Scientist: This site on the single-stranded DNA-binding protein from Prevotella mixes exposed aromatic rings with lysines and a polar loop, so a binder must cover greasy surface while accommodating charges and hydrogen bonds.

The target is: MTTMNQFTVSGNLCADAQIKEFKNTTSKILRIGIFINSSRKVENKTITTSAIFNAERWVKKEEMSSFDFLKKGQLVSIKGFFKAENYTDKDTQKEKTVIKCIATEICPVEKTQRNNEEPEAKEEEQAEK

The starting minibinder, with 93 residues, is: GEKKIIAELKDIVSSALELVDFFKKNGMTSEYDKKKFSDPYKEIESAFEKVKKDIGDSKELKKKYNNFSKILKKIGQEGFDSFEEIKKELENQ

In silico complex, binder last:
């Protein structure tokens, strides 16, 4: 029985997408990193932190042109799921856990809100509640 | 010549083993990952089978082709579980 395991994030690409190729096959791994922001309010201030969210997916040769838009700075929305793997590092004999973010959808996001000038950093909406 | 064809067969089989190695080193050993392995593996099988046209009637090439074919099939069936054994078998060819 599978529980819910999904993510949806949006942000700007940190760099052009990277492709890992393999010999004697046309299947590849597409890797992207996006900046994501998290905001919270502390004492009438909005604090925003930024981190890099790395995601990857398998792509086939016939799909590659649909990902040509993935250039540094491109705003995207990514949907996918988390994959956790445990392994033992042979050099250190230590257990390692890797959480990978697998992208199932990567879509461009249009920046069409030029007339919306309200800054996100507006404070004072404190929740006494 | 025959030496080039044998090297080509070994290179193709090696690429399948390198694919398994990449998966294992990156922790990609779940059922999801094994399903993703299948597509590139089938392309490698296709590349291997195309070399069959180049071996003609040579008894030595036929023997080598069959040996490498058995190793390639083993990679697809149990490469994740028997990686080191299969690596040894390939090195002995």
């Amino acid at each position: 029985m599978t529980t819910m395991n999904q993510f949806t994030v949006s942000g700007n690409l940190c760099a052009d997408a990277q492709i890992k190729e393999f010999k004697n096959t046309t299947s590849k791994i597409l890797r992207i990193g996006i900046f994501i922001n998290s905001s919270r309010k502390v004492e009438n201030k909005t604090i925003t932190t930024s981190a890099i969210f790395n995601a990857e997916r398998w792509v086939k040769k016939e799909e590659m042109s649909s990902f040509d838009f993935l250039k540094k700075g491109q705003l995207v929305s990514i949907k996918g799921f988390f994959k956790a793997e445990n392994y033992t590092d042979k050099d250190t004999q230590k257990e390692k856990t890797v959480i990978k973010c697998i992208a199932t959808e990567i879509c461009p996001v249009e920046k069409t809100q030029r007339n919306n000038e309200e800054p996100e950093a507006k404070e004072e909406e404190q929740a006494e509640k | 010549g025959e030496k080039k064809i044998i090297a080509e067969l070994k290179d193709i089989v090696s690429s399948a083993l390198e694919l398994v190695d990449f998966f294992k080193k990156n922790g990609m050993t779940s059922e999801y990952d094994k399903k993703k392995f299948s597509d590139p593996y089938k392309e490698i099988e296709s590349a291997f089978e195309k070399v069959k046209k180049d071996i003609g009637d040579s008894k030595e090439l036929k023997k080598k082709y069959n040996n490498f074919s058995k190793i390639l099939k083993k990679i697809g069936q149990e490469g994740f579980d028997s990686f080191e054994e299969i690596k040894k078998e390939l090195e002995n060819q």

Colleague: Its first two helices and their connecting loop face the site. All structures and binding effects here are computed, not measured.

Scientist: The binder's Glu18 grazes target Lys23, and its Met28 rests on target Trp58. Is E18R+M28G predicted to improve on the start?

Colleague: No, it is a step backward, and the start remains the incumbent, our best design so far. No reliable pose emerges. Uncovering Trp58 or putting arginine near a lysine could be responsible, but the mutations cannot be separated.

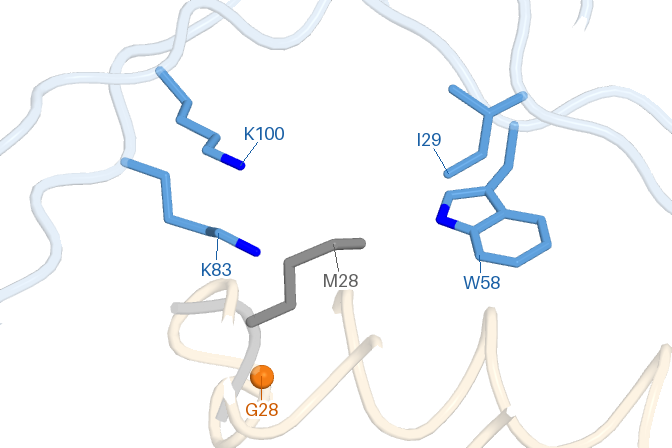
M28G beside target Ile29, Trp58, Lys83 and Lys100, with the old side chain gray, the new orange and target residues blue. Dashes in these pictures mark polar contacts in a single prediction; the description keeps to bonds found in a majority of the models.

Scientist: Phe23, in binder helix 1, also lies against target Trp58. Does F23T outperform the incumbent?

Colleague: No, they are predicted to perform alike, so Phe23 stays. Threonine still touches Trp58, and binder Leu19 now reaches it too, perhaps compensating for the missing ring.

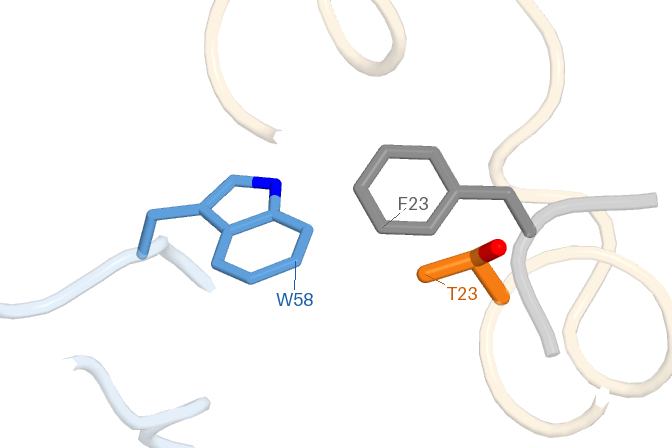
F23T beside target Trp58.

Scientist: Ser82, in binder helix 3, has no steady contact with the target. Would S82G strengthen the grip?

Colleague: Yes, predicted binding strengthens greatly, and this variant becomes the incumbent. Glycine makes no steady contact either, so the contacts do not explain the gain.

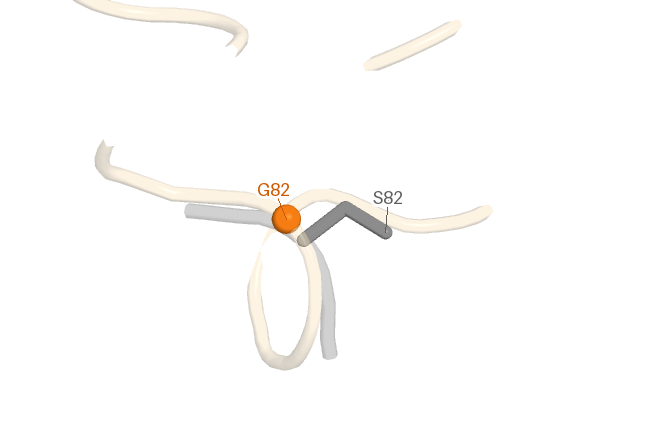
S82G, with no target residue close enough to draw.

Scientist: I only have budget for improvements. Does N26F qualify? Asn26, in binder helix 1, brushes target Arg31, Glu85 and Lys100.

Colleague: It doesn't; predicted binding drops sharply. The variant cannot be placed with confidence. A bulky, nonpolar ring may be poorly suited to those charged neighbours.

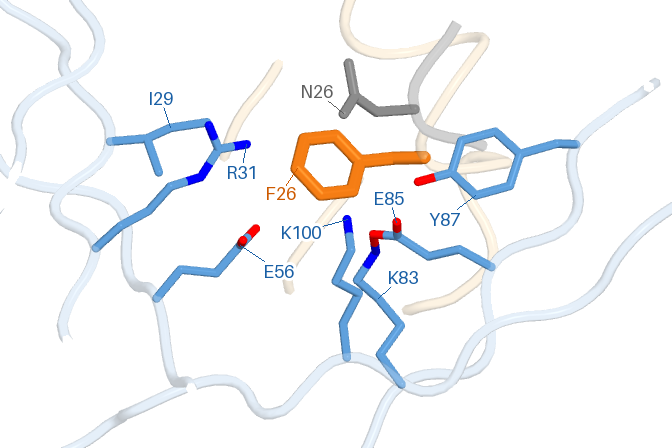
N26F laid onto the earlier design's pose, near target Arg31, Glu56, Glu85 and Lys100.

Scientist: Ser30, in the binder's loop, only just reaches target Lys83. Suppose I say S30D impairs recognition. True?

Colleague: Not true; recognition is predicted to improve, and Asp30 joins Gly82 in the incumbent. Its carboxylate forms a salt bridge with Lys83, plausibly turning a glancing contact into a useful attraction.

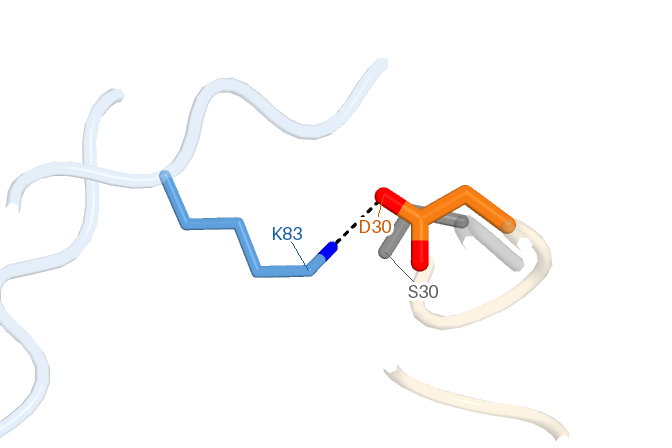
S30D beside target Lys83.

Scientist: How do you rate E18D+F22V? In binder helix 1, Glu18 skims target Lys23, while Phe22 nestles against the target's Lys20, Phe22 and Ile29.

Colleague: Very harmful, by prediction, and no dependable pose remains. Valine probably cannot fill the space that the ring covers, though the shorter acid at position 18 may contribute.

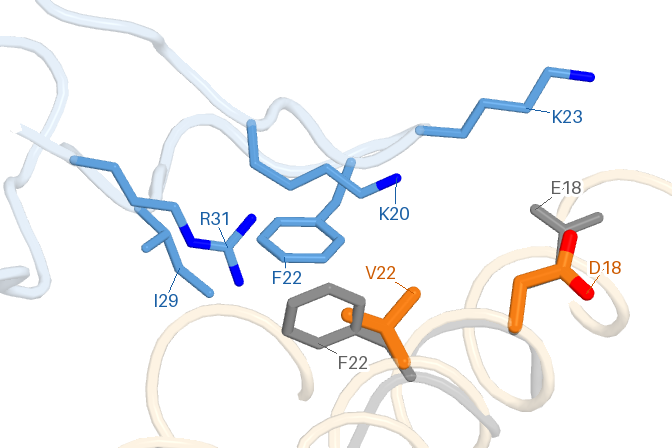
E18D+F22V near target Lys20, Phe22, Lys23, Ile29 and Arg31.

Scientist: Glu43, in binder helix 2, hydrogen-bonds to target Thr25 and Thr26, including the latter's backbone, and forms a salt bridge with target Lys60. Is E43F an improvement?

Colleague: No, it is a large predicted step backward. The ring lies against target Asn24, Thr25 and Thr26, while binder Pro40 gains a backbone hydrogen bond to Thr25 and binder Ile44 gains packing there. These apparently cannot replace the carboxylate's hydrogen bonds and charge pairing.

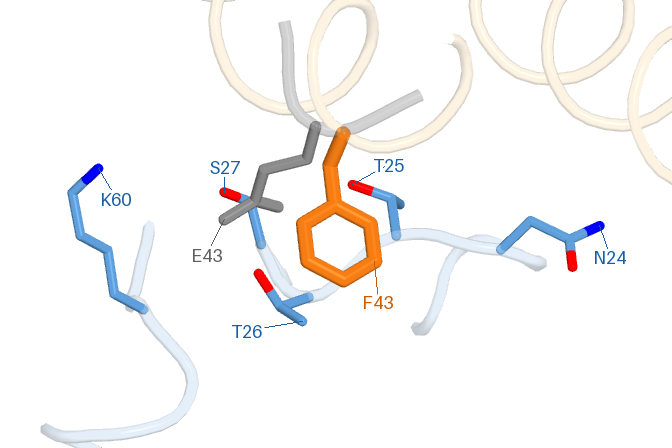
E43F beside target Asn24, Thr25, Thr26, Ser27 and Lys60.

Scientist: Binder Asn26 lightly touches target Arg31, Glu85 and Lys100, and Ile44 in helix 2 leans on target Asn24. Does N26D+I44F outperform the incumbent?

Colleague: No, it is predicted to underperform badly. Asp26 pairs with target Lys100 but sits near the target's negative Glu56 and Glu85. Phe44 contacts target Asn24 and Thr25, and despite gains elsewhere, binder Glu43 loses its bridge to target Lys60. Repulsion or that lost bridge could explain the fall.

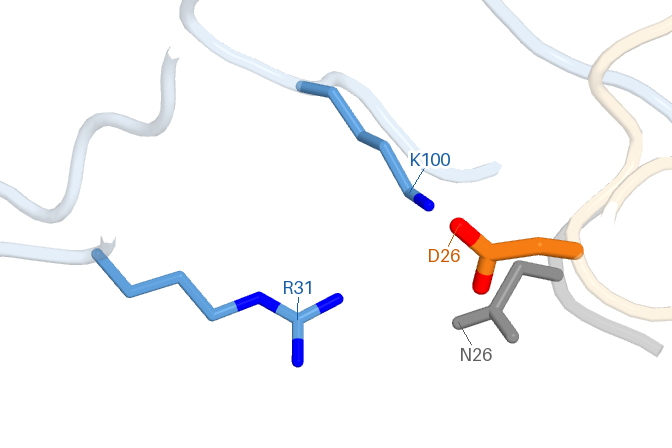
N26D beside target Arg31 and Lys100.

Scientist: Binder Asp30 pairs with target Lys83, whereas Ile55 in helix 2 has no lasting target contact. Would D30S+I55V tighten the grip?

Colleague: No, predicted binding stays roughly where it is, so the incumbent stands. Ser30 only grazes Lys83, Val55 makes no steady contact, and binder Asp33 now packs against Lys83. Either something compensates for the lost bridge, or it matters less than S30D suggests.

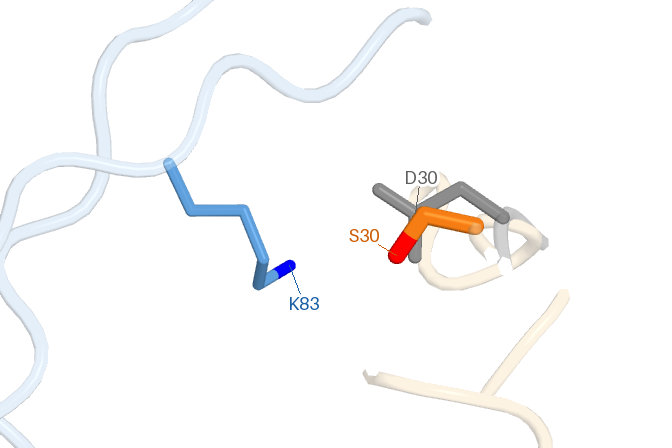
D30S beside target Lys83.

Scientist: Does N26D+G27P earn a place in my budget? Binder Asn26 has those same light contacts, and Gly27 in the loop skims target Glu85, Asn86 and Tyr87.

Colleague: It doesn't; computed binding falls steeply, leaving no trustworthy pose. Proline may restrict a turn that glycine allows. However, both variants containing Asp26 fare badly, so the acid is also suspect.

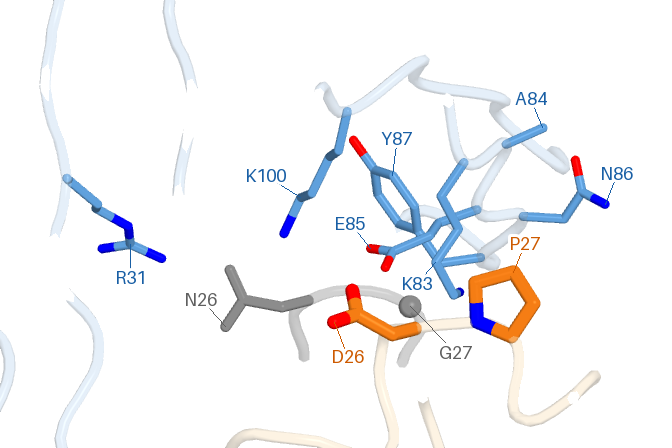
N26D+G27P laid onto the earlier design's pose, near target Arg31, Glu85, Asn86, Tyr87 and Lys100.

Scientist: Binder Asp30 bridges to target Lys83, and binder Glu43 holds target Thr25, Thr26 and Lys60. Is it true that D30Q+E43H would impair recognition?

Colleague: True, and severely, according to the prediction. The binder's placement becomes uncertain. Both negative charges disappear, and the earlier variants make Glu43 the likelier costly loss, though this pair cannot establish that.

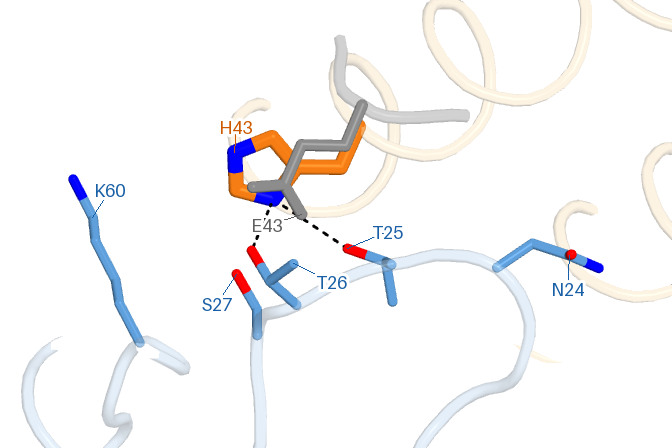
E43H beside target Asn24, Thr25, Thr26, Ser27 and Lys60.

Scientist: Rate I12H+M28E. Ile12 in binder helix 1 hardly reaches target Asn24, and Met28 in the loop covers target Trp58.

Colleague: Most likely very harmful, with no convincing pose predicted. Glutamate is probably a poor substitute for methionine against an aromatic ring. Both variants that replace Met28 lose ground, but each carries another mutation.

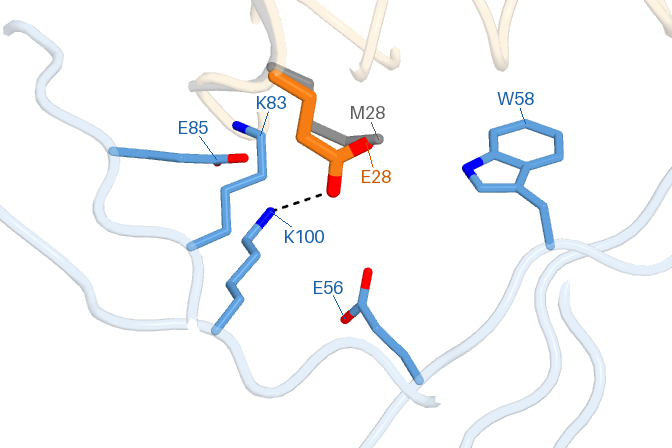
M28E near target Glu56, Trp58, Lys83, Glu85 and Lys100.

Scientist: Tyr32, in binder helix 2, sits against target Phe81 and Lys83. Is Y32M predicted to be an improvement?

Colleague: No, it is a large step backward. Methionine may fit this spot poorly, but without a reliable pose, the contacts cannot say why.

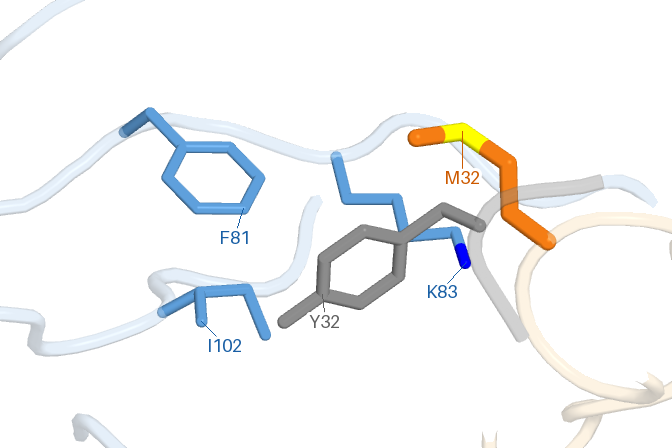
Y32M beside target Phe81, Lys83 and Ile102.

Scientist: Binder Gly27 brushes target Glu85, Asn86 and Tyr87, while Pro40 in helix 2 rests on target Thr25 and Ser27. Does G27H+P40A outperform the incumbent?

Colleague: Yes, it is predicted to, and both mutations are carried forward. His27 packs against Tyr87, and Ala40 keeps the Thr25 contact. Binder Asp30 adds packing with target Lys83, and binder Tyr32 with target Trp58 and Ile102. Histidine offers a ring to an aromatic partner, and alanine may relax the helix; either could supply the gain.

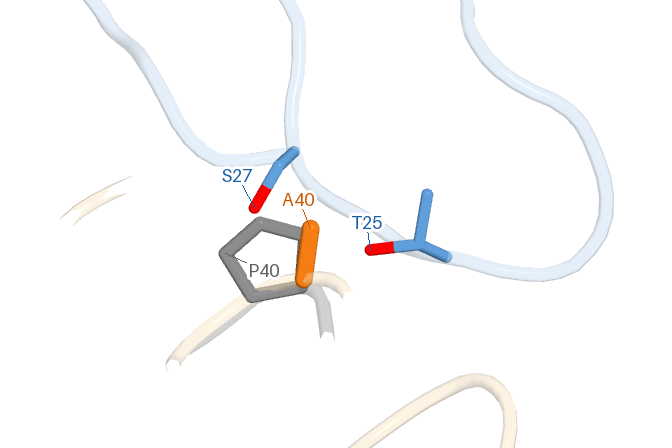
P40A beside target Thr25 and Ser27.

Scientist: Asp33, in binder helix 2, forms a salt bridge with target Lys83 but lies near the like charge of target Glu85. Would D33N strengthen the grip?

Colleague: No, the modelled grip weakens. Asn33 hydrogen-bonds to Glu85 but gives up the bridge, suggesting that attraction to the lysine outweighs the nearby repulsion.

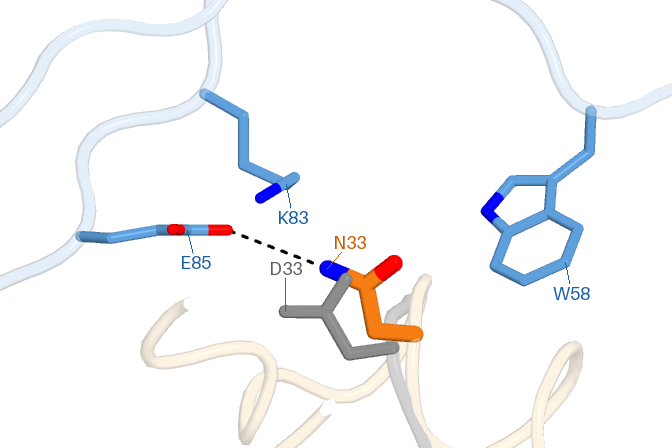
D33N beside target Trp58, Lys83 and Glu85.

Scientist: Binder Tyr32 now touches target Trp58, Phe81, Lys83 and Ile102. If I pay only for gains, does Y32N qualify?

Colleague: It doesn't; predicted binding is flat, and Tyr32 stays. Asn32 has no steady target contact, and binder Asp30 and Glu43 each lose some contact. Meanwhile the binder's Asp11 bridges to target Lys23, its His27 meets target Glu85, and its Ile44 meets target Thr25, which may compensate. The ring thus seems dispensable in this incumbent, although Y32M does badly in the previous one.

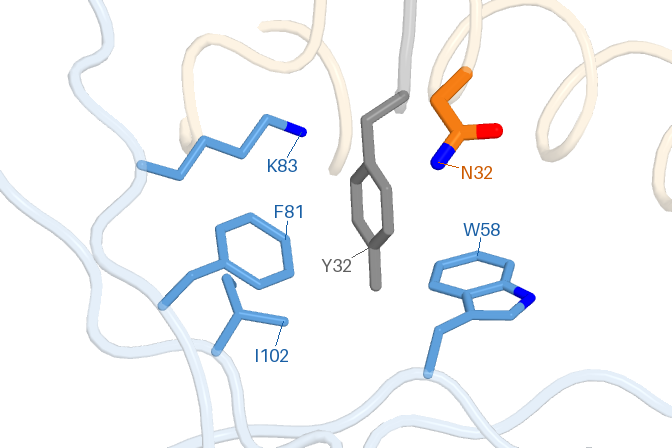
Y32N beside target Trp58, Phe81, Lys83 and Ile102.

Scientist: Binder His27 lies against target Tyr87, and Lys36 in helix 2 against target Trp58. H27P+K36V would impair recognition: true or not?

Colleague: True, the predicted impairment is large. Val36 still touches Trp58, but Pro27 leaves Tyr87 and merely grazes target Glu85. Binder Tyr32 loses target Phe81, Lys83 and Ile102, although binder Asp11 gains a bridge to target Lys23. Proline may distort the loop, which would fit both variants containing it, but neither isolates it.

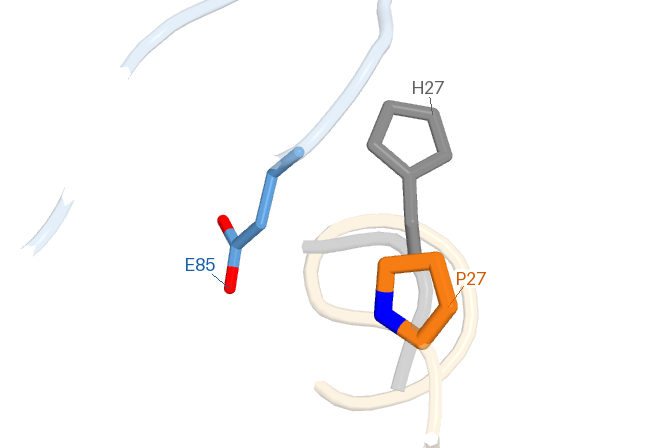
H27P beside target Glu85, with the old binder laid onto the new pose.

Scientist: Which design comes out best overall?

Colleague: The one carrying G27H+S30D+P40A+S82G. It is predicted to bind far better than the start, and its interface is modelled with confidence.

Its sequence is: GEKKIIAELKDIVSSALELVDFFKKNHMTDEYDKKKFSDAYKEIESAFEKVKKDIGDSKELKKKYNNFSKILKKIGQEGFDGFEEIKKELENQ

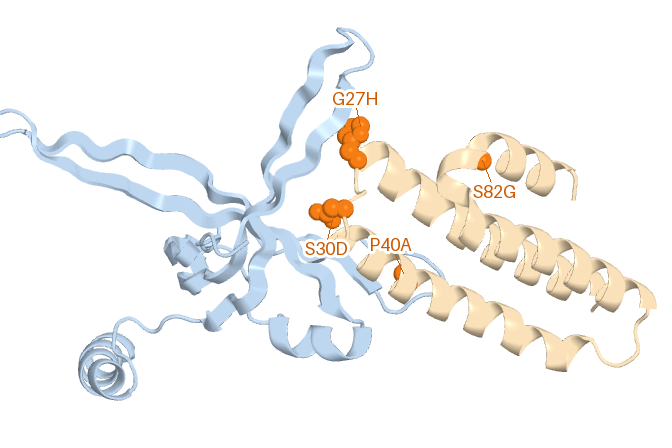
The whole final complex, with the target pale blue, the binder pale orange and side chains that differ from the start as orange spheres.

Scientist: So what does this target want from a binder?

Colleague: The predictions favor nonpolar cover for its aromatic surface, flanked by acids that meet its lysines. For the cover, they favor a large ring at binder position 22, against the target's Lys20, Phe22 and Ile29, and methionine at 28, against target Trp58, though both lessons rest on paired mutations. Among the binder's acids, Glu43 has the strongest case, engaging target Thr25, Thr26 and Lys60. Binder Asp33 and, less certainly, Asp30 are favored beside target Lys83.

They also favor binder His27, against target Tyr87, together with Ala40, and favor Gly82 for reasons the contacts leave open. Not every contact is essential: binder position 23 tolerates threonine, and 32 tolerates asparagine in the final design. The predictions argue against phenylalanine at binder positions 26 or 43, methionine at 32 and neutralizing Asp33, and, on paired evidence only, against aspartate at 26 and proline at 27.